Designing a helical minibinder against an Rrf2 family transcriptional regulator

The site on this Rrf2 family transcriptional regulator, from an Anaerolineales bacterium, posed a problem of mixed chemistry. A binder had to cover aliphatic and aromatic side chains on several helices while also accommodating the exposed backbone of the N-terminal loop and a patch where arginines flank an aspartate. All structures and binding effects described here were calculated, and would need testing by experiment.

Target sequence: MFQVSRRVDYAVRLMIVLSQMPEGSRQTTRLLAKKTGISKPFLHKIAADLVKADLVNTYAGPTGGLELARRPEEITMRHIVEAIERPIVLDPCTARPEACRELTDQVHSYWETLQDAIVRQLDDTPLTALGEGIF

Starting binder sequence: DDDDADADIERFNSLLASFPSMMQNGTGSDKEIESIIKASFKIAKKRKTPLMAIIAQPMFKHFEKANQ

Computed backbone of the complex, before any changes:
């Protein structure tokens, strides 16, 4: 079942900070750790997930760092969440068929409706919307 | 900068996991649900990471619709 984690919370924070940086500038993990309050080791783990999802590029060396792989208006909150916490599934029966334990059809309907609403909200929220003040 | 971040995240996840049953059965009080949604917005503002607020908004709309 989908849950908010510290990892996805921090991933969103990192992406917001990257979206506020000048285009074409790479940000060191040291500076990003300072700006986000994320420890460098944890930031590296989050960045690895984001690189795997093609949301961030990373570069080694003294002039290296992180940058967005796509324009901020093309990156949605759903992209970020699914890079960290794949997949977005709320209903236990859908996420784990073995967890389906005589839940009523009405409970399943509520889960599906809520899941659809959350997924749509995440899809409709580009990174640029977050960078201009929260929500 | 946030001693209570894990507690806030855990509380939000607990509500999310129980939300459909509370809505279906009417067992959660309106004040309880509204309080947690408001807390989610406050946490998002404090942490500059709006994910909980983005998730909480459709939860709130879903709650309002069910109570009409």
């Amino acid at each position: 079942m989908f849950q908010v984690s510290r990892r996805v919370d921090y991933a969103v924070r990192l992406m917001i900070v990257l979206s506020q940086m000048p285009e074409g500038s790479r940000q060191t993990t040291r500076l990003l750790a300072k700006k986000t309050g994320i420890s460098k080791p944890f930031l590296h783990k989050i960045a690895a997930d984001l690189v795997k999802a093609d949301l961030v590029n990373t570069y080694a060396g003294p002039t290296g760092g992180l940058e967005l792989a796509r324009r901020p208006e093309e990156i949605t909150m759903r992209h970020i969440v699914e890079a960290i916490e794949r997949p977005i599934v709320l209903d236990p029966c859908t996420a784990r068929p073995e967890a389906c334990r005589e839940l009523t059809d009405q409970v399943h309907s509520y889960w599906e409706t809520l899941q659809d609403a959350i997924v749509r909200q995440l899809d409709d929220t580009p990174l640029t919307a977050l960078g201009e003040g929260i929500f | 900068d946030d001693d209570d971040a894990d507690a806030d995240i855990e509380r939000f996840n607990s509500l999310l996991a129980s939300f459909p049953s509370m809505m279906q059965n009417g067992t959660g009080s309106d004040k309880e649900i509204e309080s947690i949604i408001k807390a989610s917005f406050k946490i998002a503002k404090k942490r500059k990471t709006p994910l909980m607020a983005i998730i909480a908004q459709p939860m709130f709309k879903h709650f309002e619709k069910a109570n009409q």

The 68-residue binder met the target mainly through its first and third helices and the loop preceding the third. Each variant was made from the running best, initially the starting design, and compared with it. Mutations always refer to the binder.

1. F41Y changed a helix 2 residue with no steady target contact, and P50L replaced a proline in helix 3 that lay against target L130 and I134. Predicted affinity decreased, and the variant was dropped. It had no reliable placement on the target. Proline often suits the start of a helix, so leucine may have disturbed the local geometry, although the tyrosine could also have been responsible.

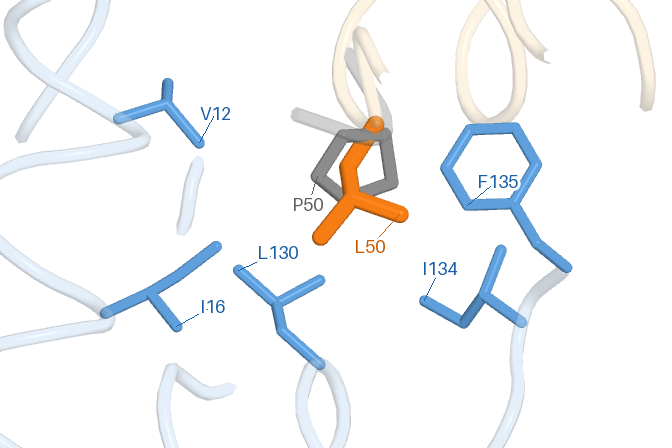
P50L beside target V12, I16, L130, I134 and F135; in close-ups the old side chain is gray, the new one orange and the target's residues blue. The close-ups each come from a single predicted structure, whose polar contacts are dashed; some don't hold up in repeat predictions, and the text doesn't count them.

2. A5S, R47Q, I54R and M59K were combined. Binder A5 had grazed target R6, and R47 sat near the like charge of target R13. In helix 3, I54 rested on target M77, Q121 and F135, and M59 on target L114. The calculation disfavored this variant and found no convincing binding mode. Putting charges on two largely nonpolar patches was a plausible cause.

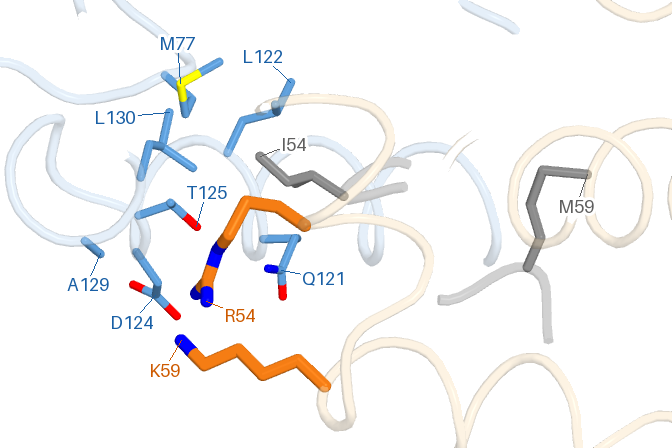
I54R and M59K with target M77, Q121, L122, D124, T125, A129 and L130.

3. T49K and P50D altered the entry to helix 3, where the loop threonine hydrogen-bonded to target D9 and the proline touched target L130 and I134. The pair was predicted to destabilize the complex, whose arrangement became uncertain. Lysine may have been too long to replace the threonine's close hydrogen bond, and aspartate would be costly to bury against hydrocarbon.

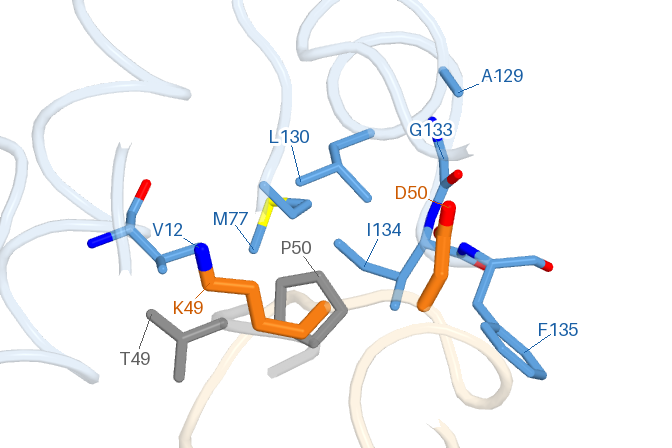
T49K and P50D laid onto the earlier design's pose, near target V12, M77, L130, I134 and F135.

4. R47Q removed the positive charge near target R13, while T49S took a methyl group from the residue bonded to target D9. Predicted affinity was essentially unchanged, and the starting design remained the running best. Binder S49 kept the hydrogen bond and Q47 only brushed target R13. Binder I54 gained contact with target T125, while L51 lost target V4. A hydroxyl apparently sufficed at position 49, and removing the repulsion brought no evident net benefit.

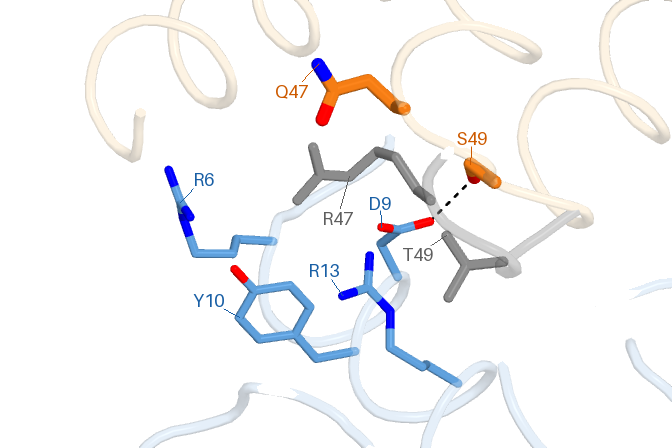
T49S and R47Q with target R6, D9, Y10 and R13.

5. N13Q and L16R both lay in helix 1. The asparagine had contacted target Q3 and V4 and hydrogen-bonded to the backbone of the latter, and the leucine lightly touched target F2, L90, W111, L114 and I118. This variant was inferior by the score and could not be placed with confidence. The longer amide may have missed the backbone, or the arginine may have been unable to stay solvated among such hydrophobic neighbors.

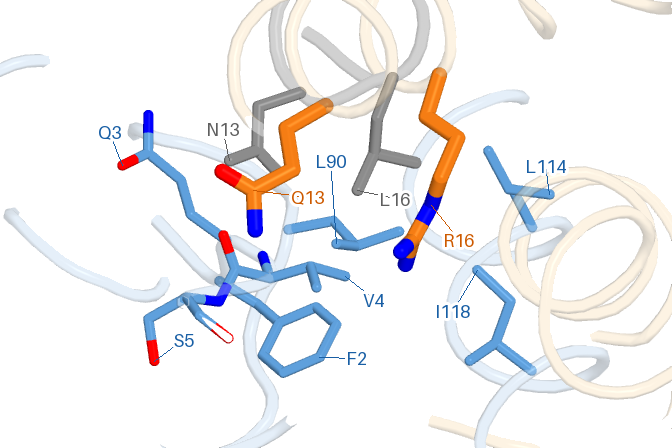
L16R and N13Q overlaid on the earlier design's pose, with target F2, Q3, V4, S5, L90, L114 and I118.

6. R47N replaced the arginine near target R13, and A53P replaced a helix 3 alanine resting on target F135. The calculation showed no real preference, so neither was kept. Binder N47 formed a backbone hydrogen bond with target R13, but P53 scarcely reached target F135, and binder L51 lost target V4 and V81. The polar gain and the packing losses may have cancelled.

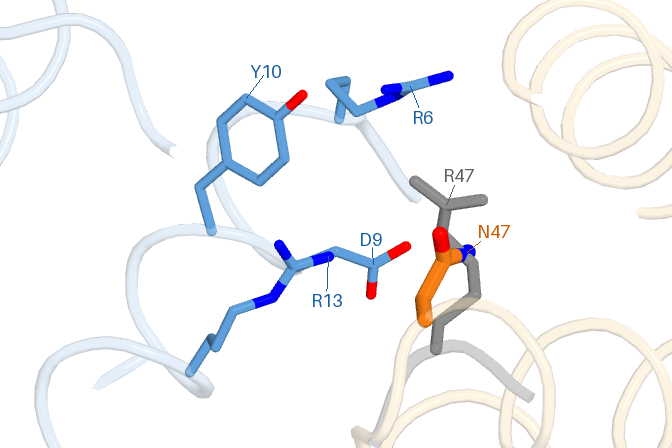
R47N with target R6, D9, Y10 and R13.

7. Q24H changed a helix 1 glutamine that hydrogen-bonded to target T104 and the backbone of V107 and also touched target Q106 and Y110. I54V shortened the side chain lying on target M77, Q121 and F135. Predicted affinity fell, and no dependable complex emerged. Histidine may not have reproduced the amide's bonds, and valine may have left a gap.

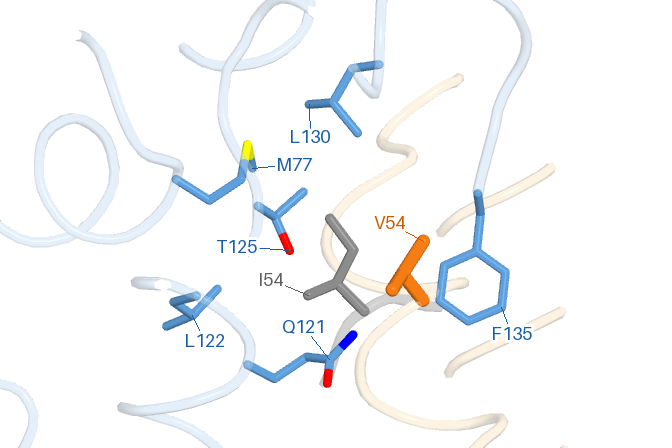
I54V laid onto the earlier design's pose, with target M77, Q121, L122, T125, L130 and F135.

8. A5M enlarged a helix 1 residue that just reached target R6, and M23R replaced a methionine lying against target Y110. The variant was level with the running best by the score and was not adopted. Binder M5 spread over target R6, D9 and Y10, while R23 still touched target Y110, probably through its aliphatic stem. The added contact gave no net predicted gain.

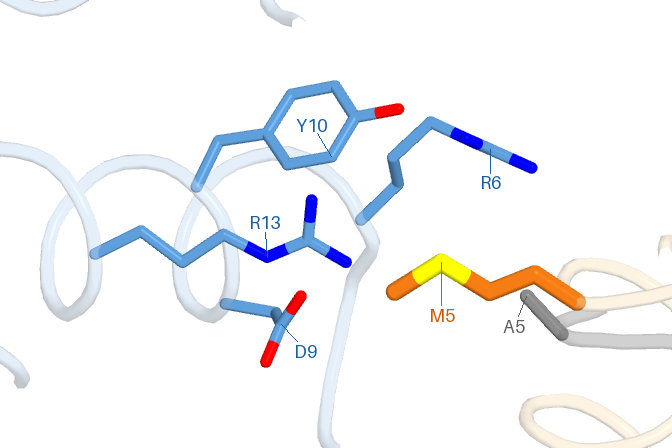
A5M with target R6, D9, Y10 and R13.

9. I9H and F12Y changed helix 1 residues that rested, respectively, on target S5 and R6 and on target V4. The calculation disfavored the pair and left the binder's position unresolved. A rigid imidazole may have fitted poorly where isoleucine lay, or the tyrosine hydroxyl may have lacked a partner.

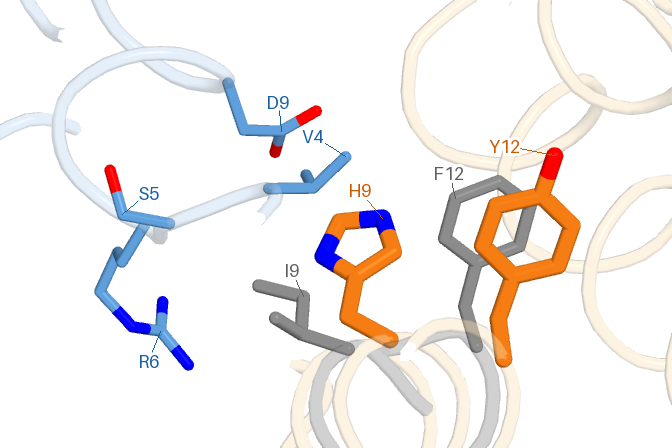
I9H and F12Y overlaid on the earlier design's pose, with target V4, S5, R6 and D9.

10. Q24V removed the amide bonded to target T104 and V107, and I54V again trimmed the contact with target M77, Q121 and F135. These mutations were predicted to destabilize the complex, and no trustworthy pose was found. Valine cannot make side-chain hydrogen bonds, but because variant 7 also carried I54V, the shorter residue at position 54 could explain both results.

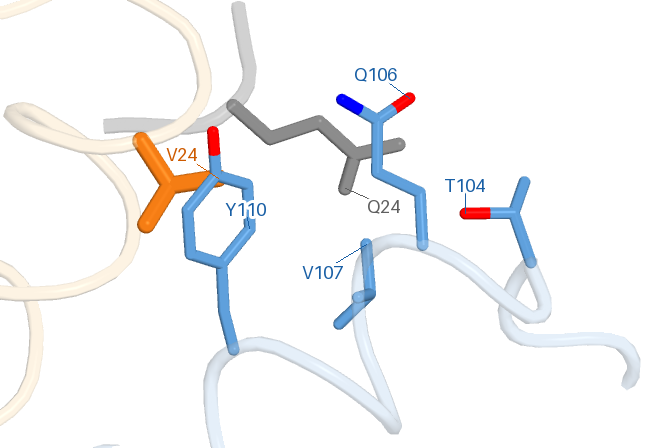
Q24V laid onto the earlier design's pose, with target T104, Q106, V107 and Y110.

11. A5G, A17L, F19R and R47M were introduced together. Binder A5 had grazed target R6, and A17 target M1 and W111; F19 lay on target L114, and R47 near target R13. Predicted affinity decreased, with no well-defined binding mode. Exchanging phenylalanine for a charge beside a leucine was one likely cause, and glycine may also have weakened helix 1.

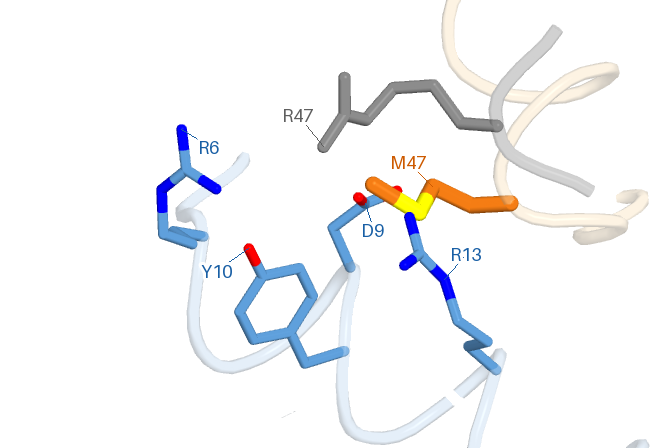
R47M overlaid on the earlier design's pose, with target R6, D9, Y10 and R13.

12. F41Y, R47A, T49V and M52E changed, in order, a residue without steady contact, the neighbor of target R13, the hydrogen-bond partner of target D9 and a methionine against target V4. The result was inferior by the score, and its docking was uncertain. Valine lacks threonine's hydroxyl, and glutamate would put a charge against a nonpolar side chain, so either could have contributed.

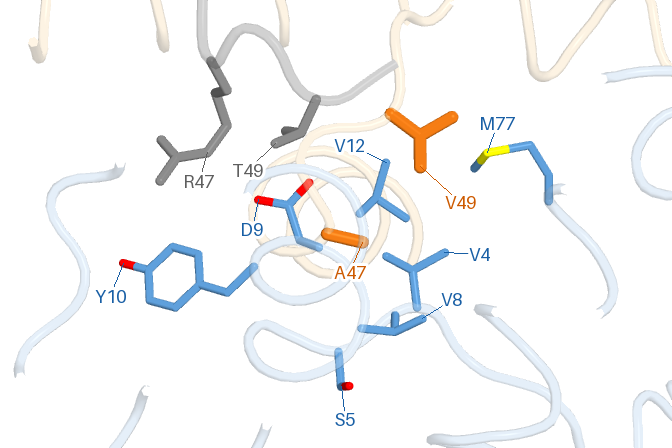
T49V and R47A laid onto the earlier design's pose, with target V4, S5, V8, D9, Y10, V12 and M77.

13. I9R replaced the isoleucine on target S5 and R6, and P58V replaced a proline within helix 3 that touched target A117, I118 and Q121. Predicted affinity increased greatly, and this variant became the running best. Binder R9 kept the old contacts and formed a salt bridge with target D9, despite the nearby positive charge of target R6. Binder V58 kept the proline's partners while restoring a backbone NH, which probably made the helix more regular. Elsewhere, binder F19 reached target Y110, H62 hydrogen-bonded to the same tyrosine, and I54 reached target T125. Binder T49 loosened against target D9, and I55 lost target F2. Either mutation, or both, could have produced the gain.

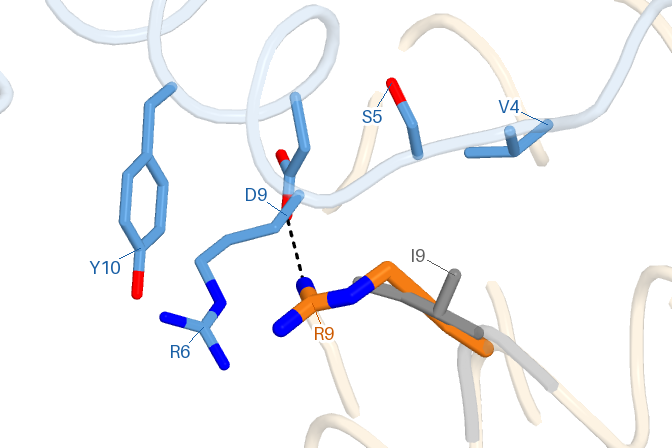
I9R with target V4, S5, R6, D9 and Y10.

14. N25V changed a helix 1 residue with no steady contact, and I54R replaced the isoleucine now seated among target M77, Q121, L122 and T125. The calculation strongly disfavored the variant and gave no reliable pose. As in variant 2, the cost of burying an arginine in this pocket was a likely explanation.

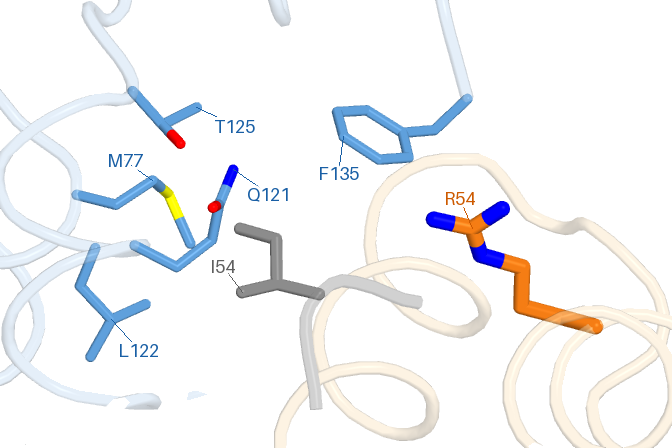
I54R overlaid on the earlier design's pose, with target M77, Q121, L122, T125 and F135.

15. N13D, N25K, T49S and I54F were combined. Binder N13 had bonded to the backbone of target V4, N25 had no steady partner, T49 now only skimmed target D9, and I54 lay in the pocket by target M77. Predicted affinity dropped sharply, and the running best stood. Binder D13 lost the backbone bond, perhaps because a carboxylate cannot donate hydrogen bonds, and K25 found no steady partner. Binder F54 touched target Q121, L122, T125 and L130 but not M77. Binder F19, P50 and L51 lost target L114, L130 and M77 respectively, suggesting that the ring had pushed the surfaces apart. A bond from binder S49 to target D9 and renewed contact between I55 and target F2 did not compensate.

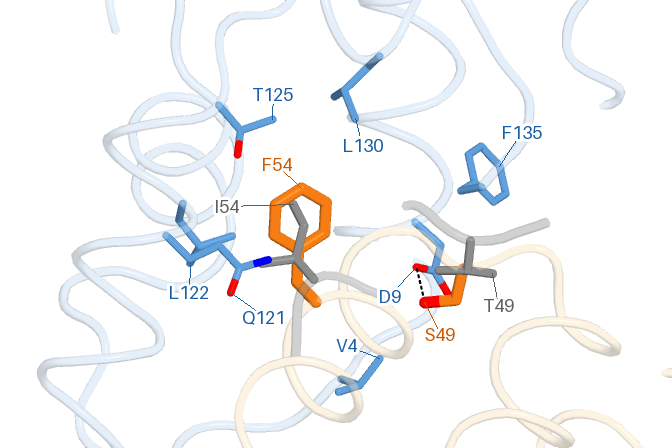
I54F and T49S with target V4, D9, Q121, L122, T125, L130 and F135.

16. T49S changed the threonine that skimmed target D9, and H62E replaced a helix 3 histidine that hydrogen-bonded to target Y110 and touched target T113, L114 and A117. The pair was predicted to stabilize the complex and was carried forward. Binder S49 hydrogen-bonded to target D9, and I55 regained target F2, whereas E62 retained only target A117. Restoring a bond that the threonine no longer made may have helped, which would fit the lack of change in variant 4, where the bond already existed. The contacts did not explain any benefit from the glutamate.

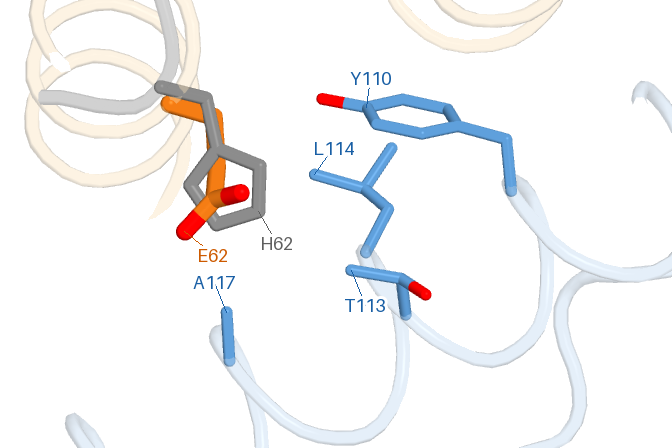
H62E with target Y110, T113, L114 and A117.

17. A17Y and P20A changed helix 1, where the alanine grazed target W111 and the proline lay on target Y110, W111 and L114. They came with K48G in the loop and F60L in helix 3, neither at a steady contact. The variant was superior by the score and became the running best. Binder Y17 lay against target M1, L90 and W111 and hydrogen-bonded to the backbone of target F2. Binder A20 kept target W111, G48 brushed target F135, and L60 made no steady contact. Binder Q24 now touched target W111 and bonded to the backbone of target Y110, while P50 reached target F135. The tyrosine plausibly filled unused space, and removing the proline may have relaxed the helix, but their effects were not separated.

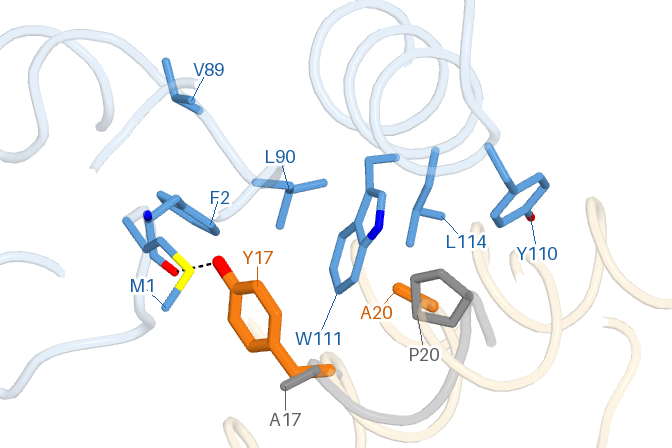
A17Y and P20A with target M1, F2, V89, L90, Y110, W111 and L114.

Variant 17 was the best design overall, carrying I9R, A17Y, P20A, K48G, T49S, P58V, F60L and H62E. Its interface was modelled with confidence, and its predicted affinity was far above that of the starting design.

Final binder sequence: DDDDADADRERFNSLLYSFASMMQNGTGSDKEIESIIKASFKIAKKRGSPLMAIIAQVMLKEFEKANQ

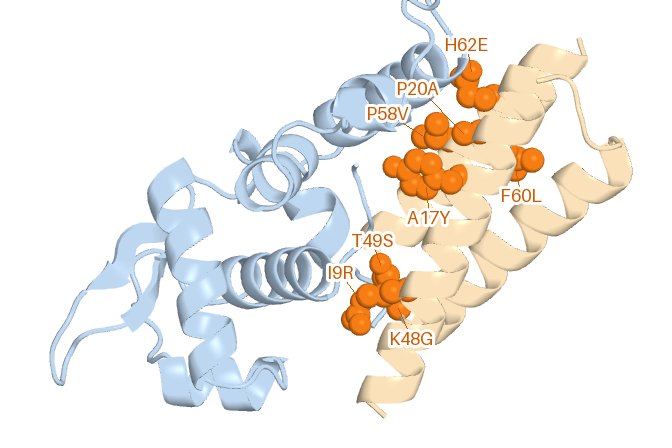
The final complex, with the target pale blue, the binder pale orange and the side chains that differ from the start as orange spheres.

For this target, the predictions favored a nonpolar core with well-placed polar groups around it. Binder P50, L51, M52, I54, I55 and V58 covered a surface including target V4, M77, I118 and L130, with isoleucine the preferred residue tried at position 54. In helix 1, F12 covered target V4, while F19, A20 and M23 met target Y110, W111 and L114 between them. The favored polar groups were an arginine at binder position 9 and a small hydroxyl residue at 49 for target D9, with an aspartate at 6 for target R6. Asparagine at 13, tyrosine at 17 and glutamine at 24 supplied hydrogen bonds to the target backbone.

The calculation disfavored variants that put charges at binder positions 13, 16, 19, 50, 52, 54 or 59, changed the size of residue 54, or removed the hydroxyl at 49. Replacing the prolines within helices, at 20 and 58, accompanied predicted gains, whereas replacing the one at 50 accompanied losses. Because every variant combined mutations, these preferences remained inferences.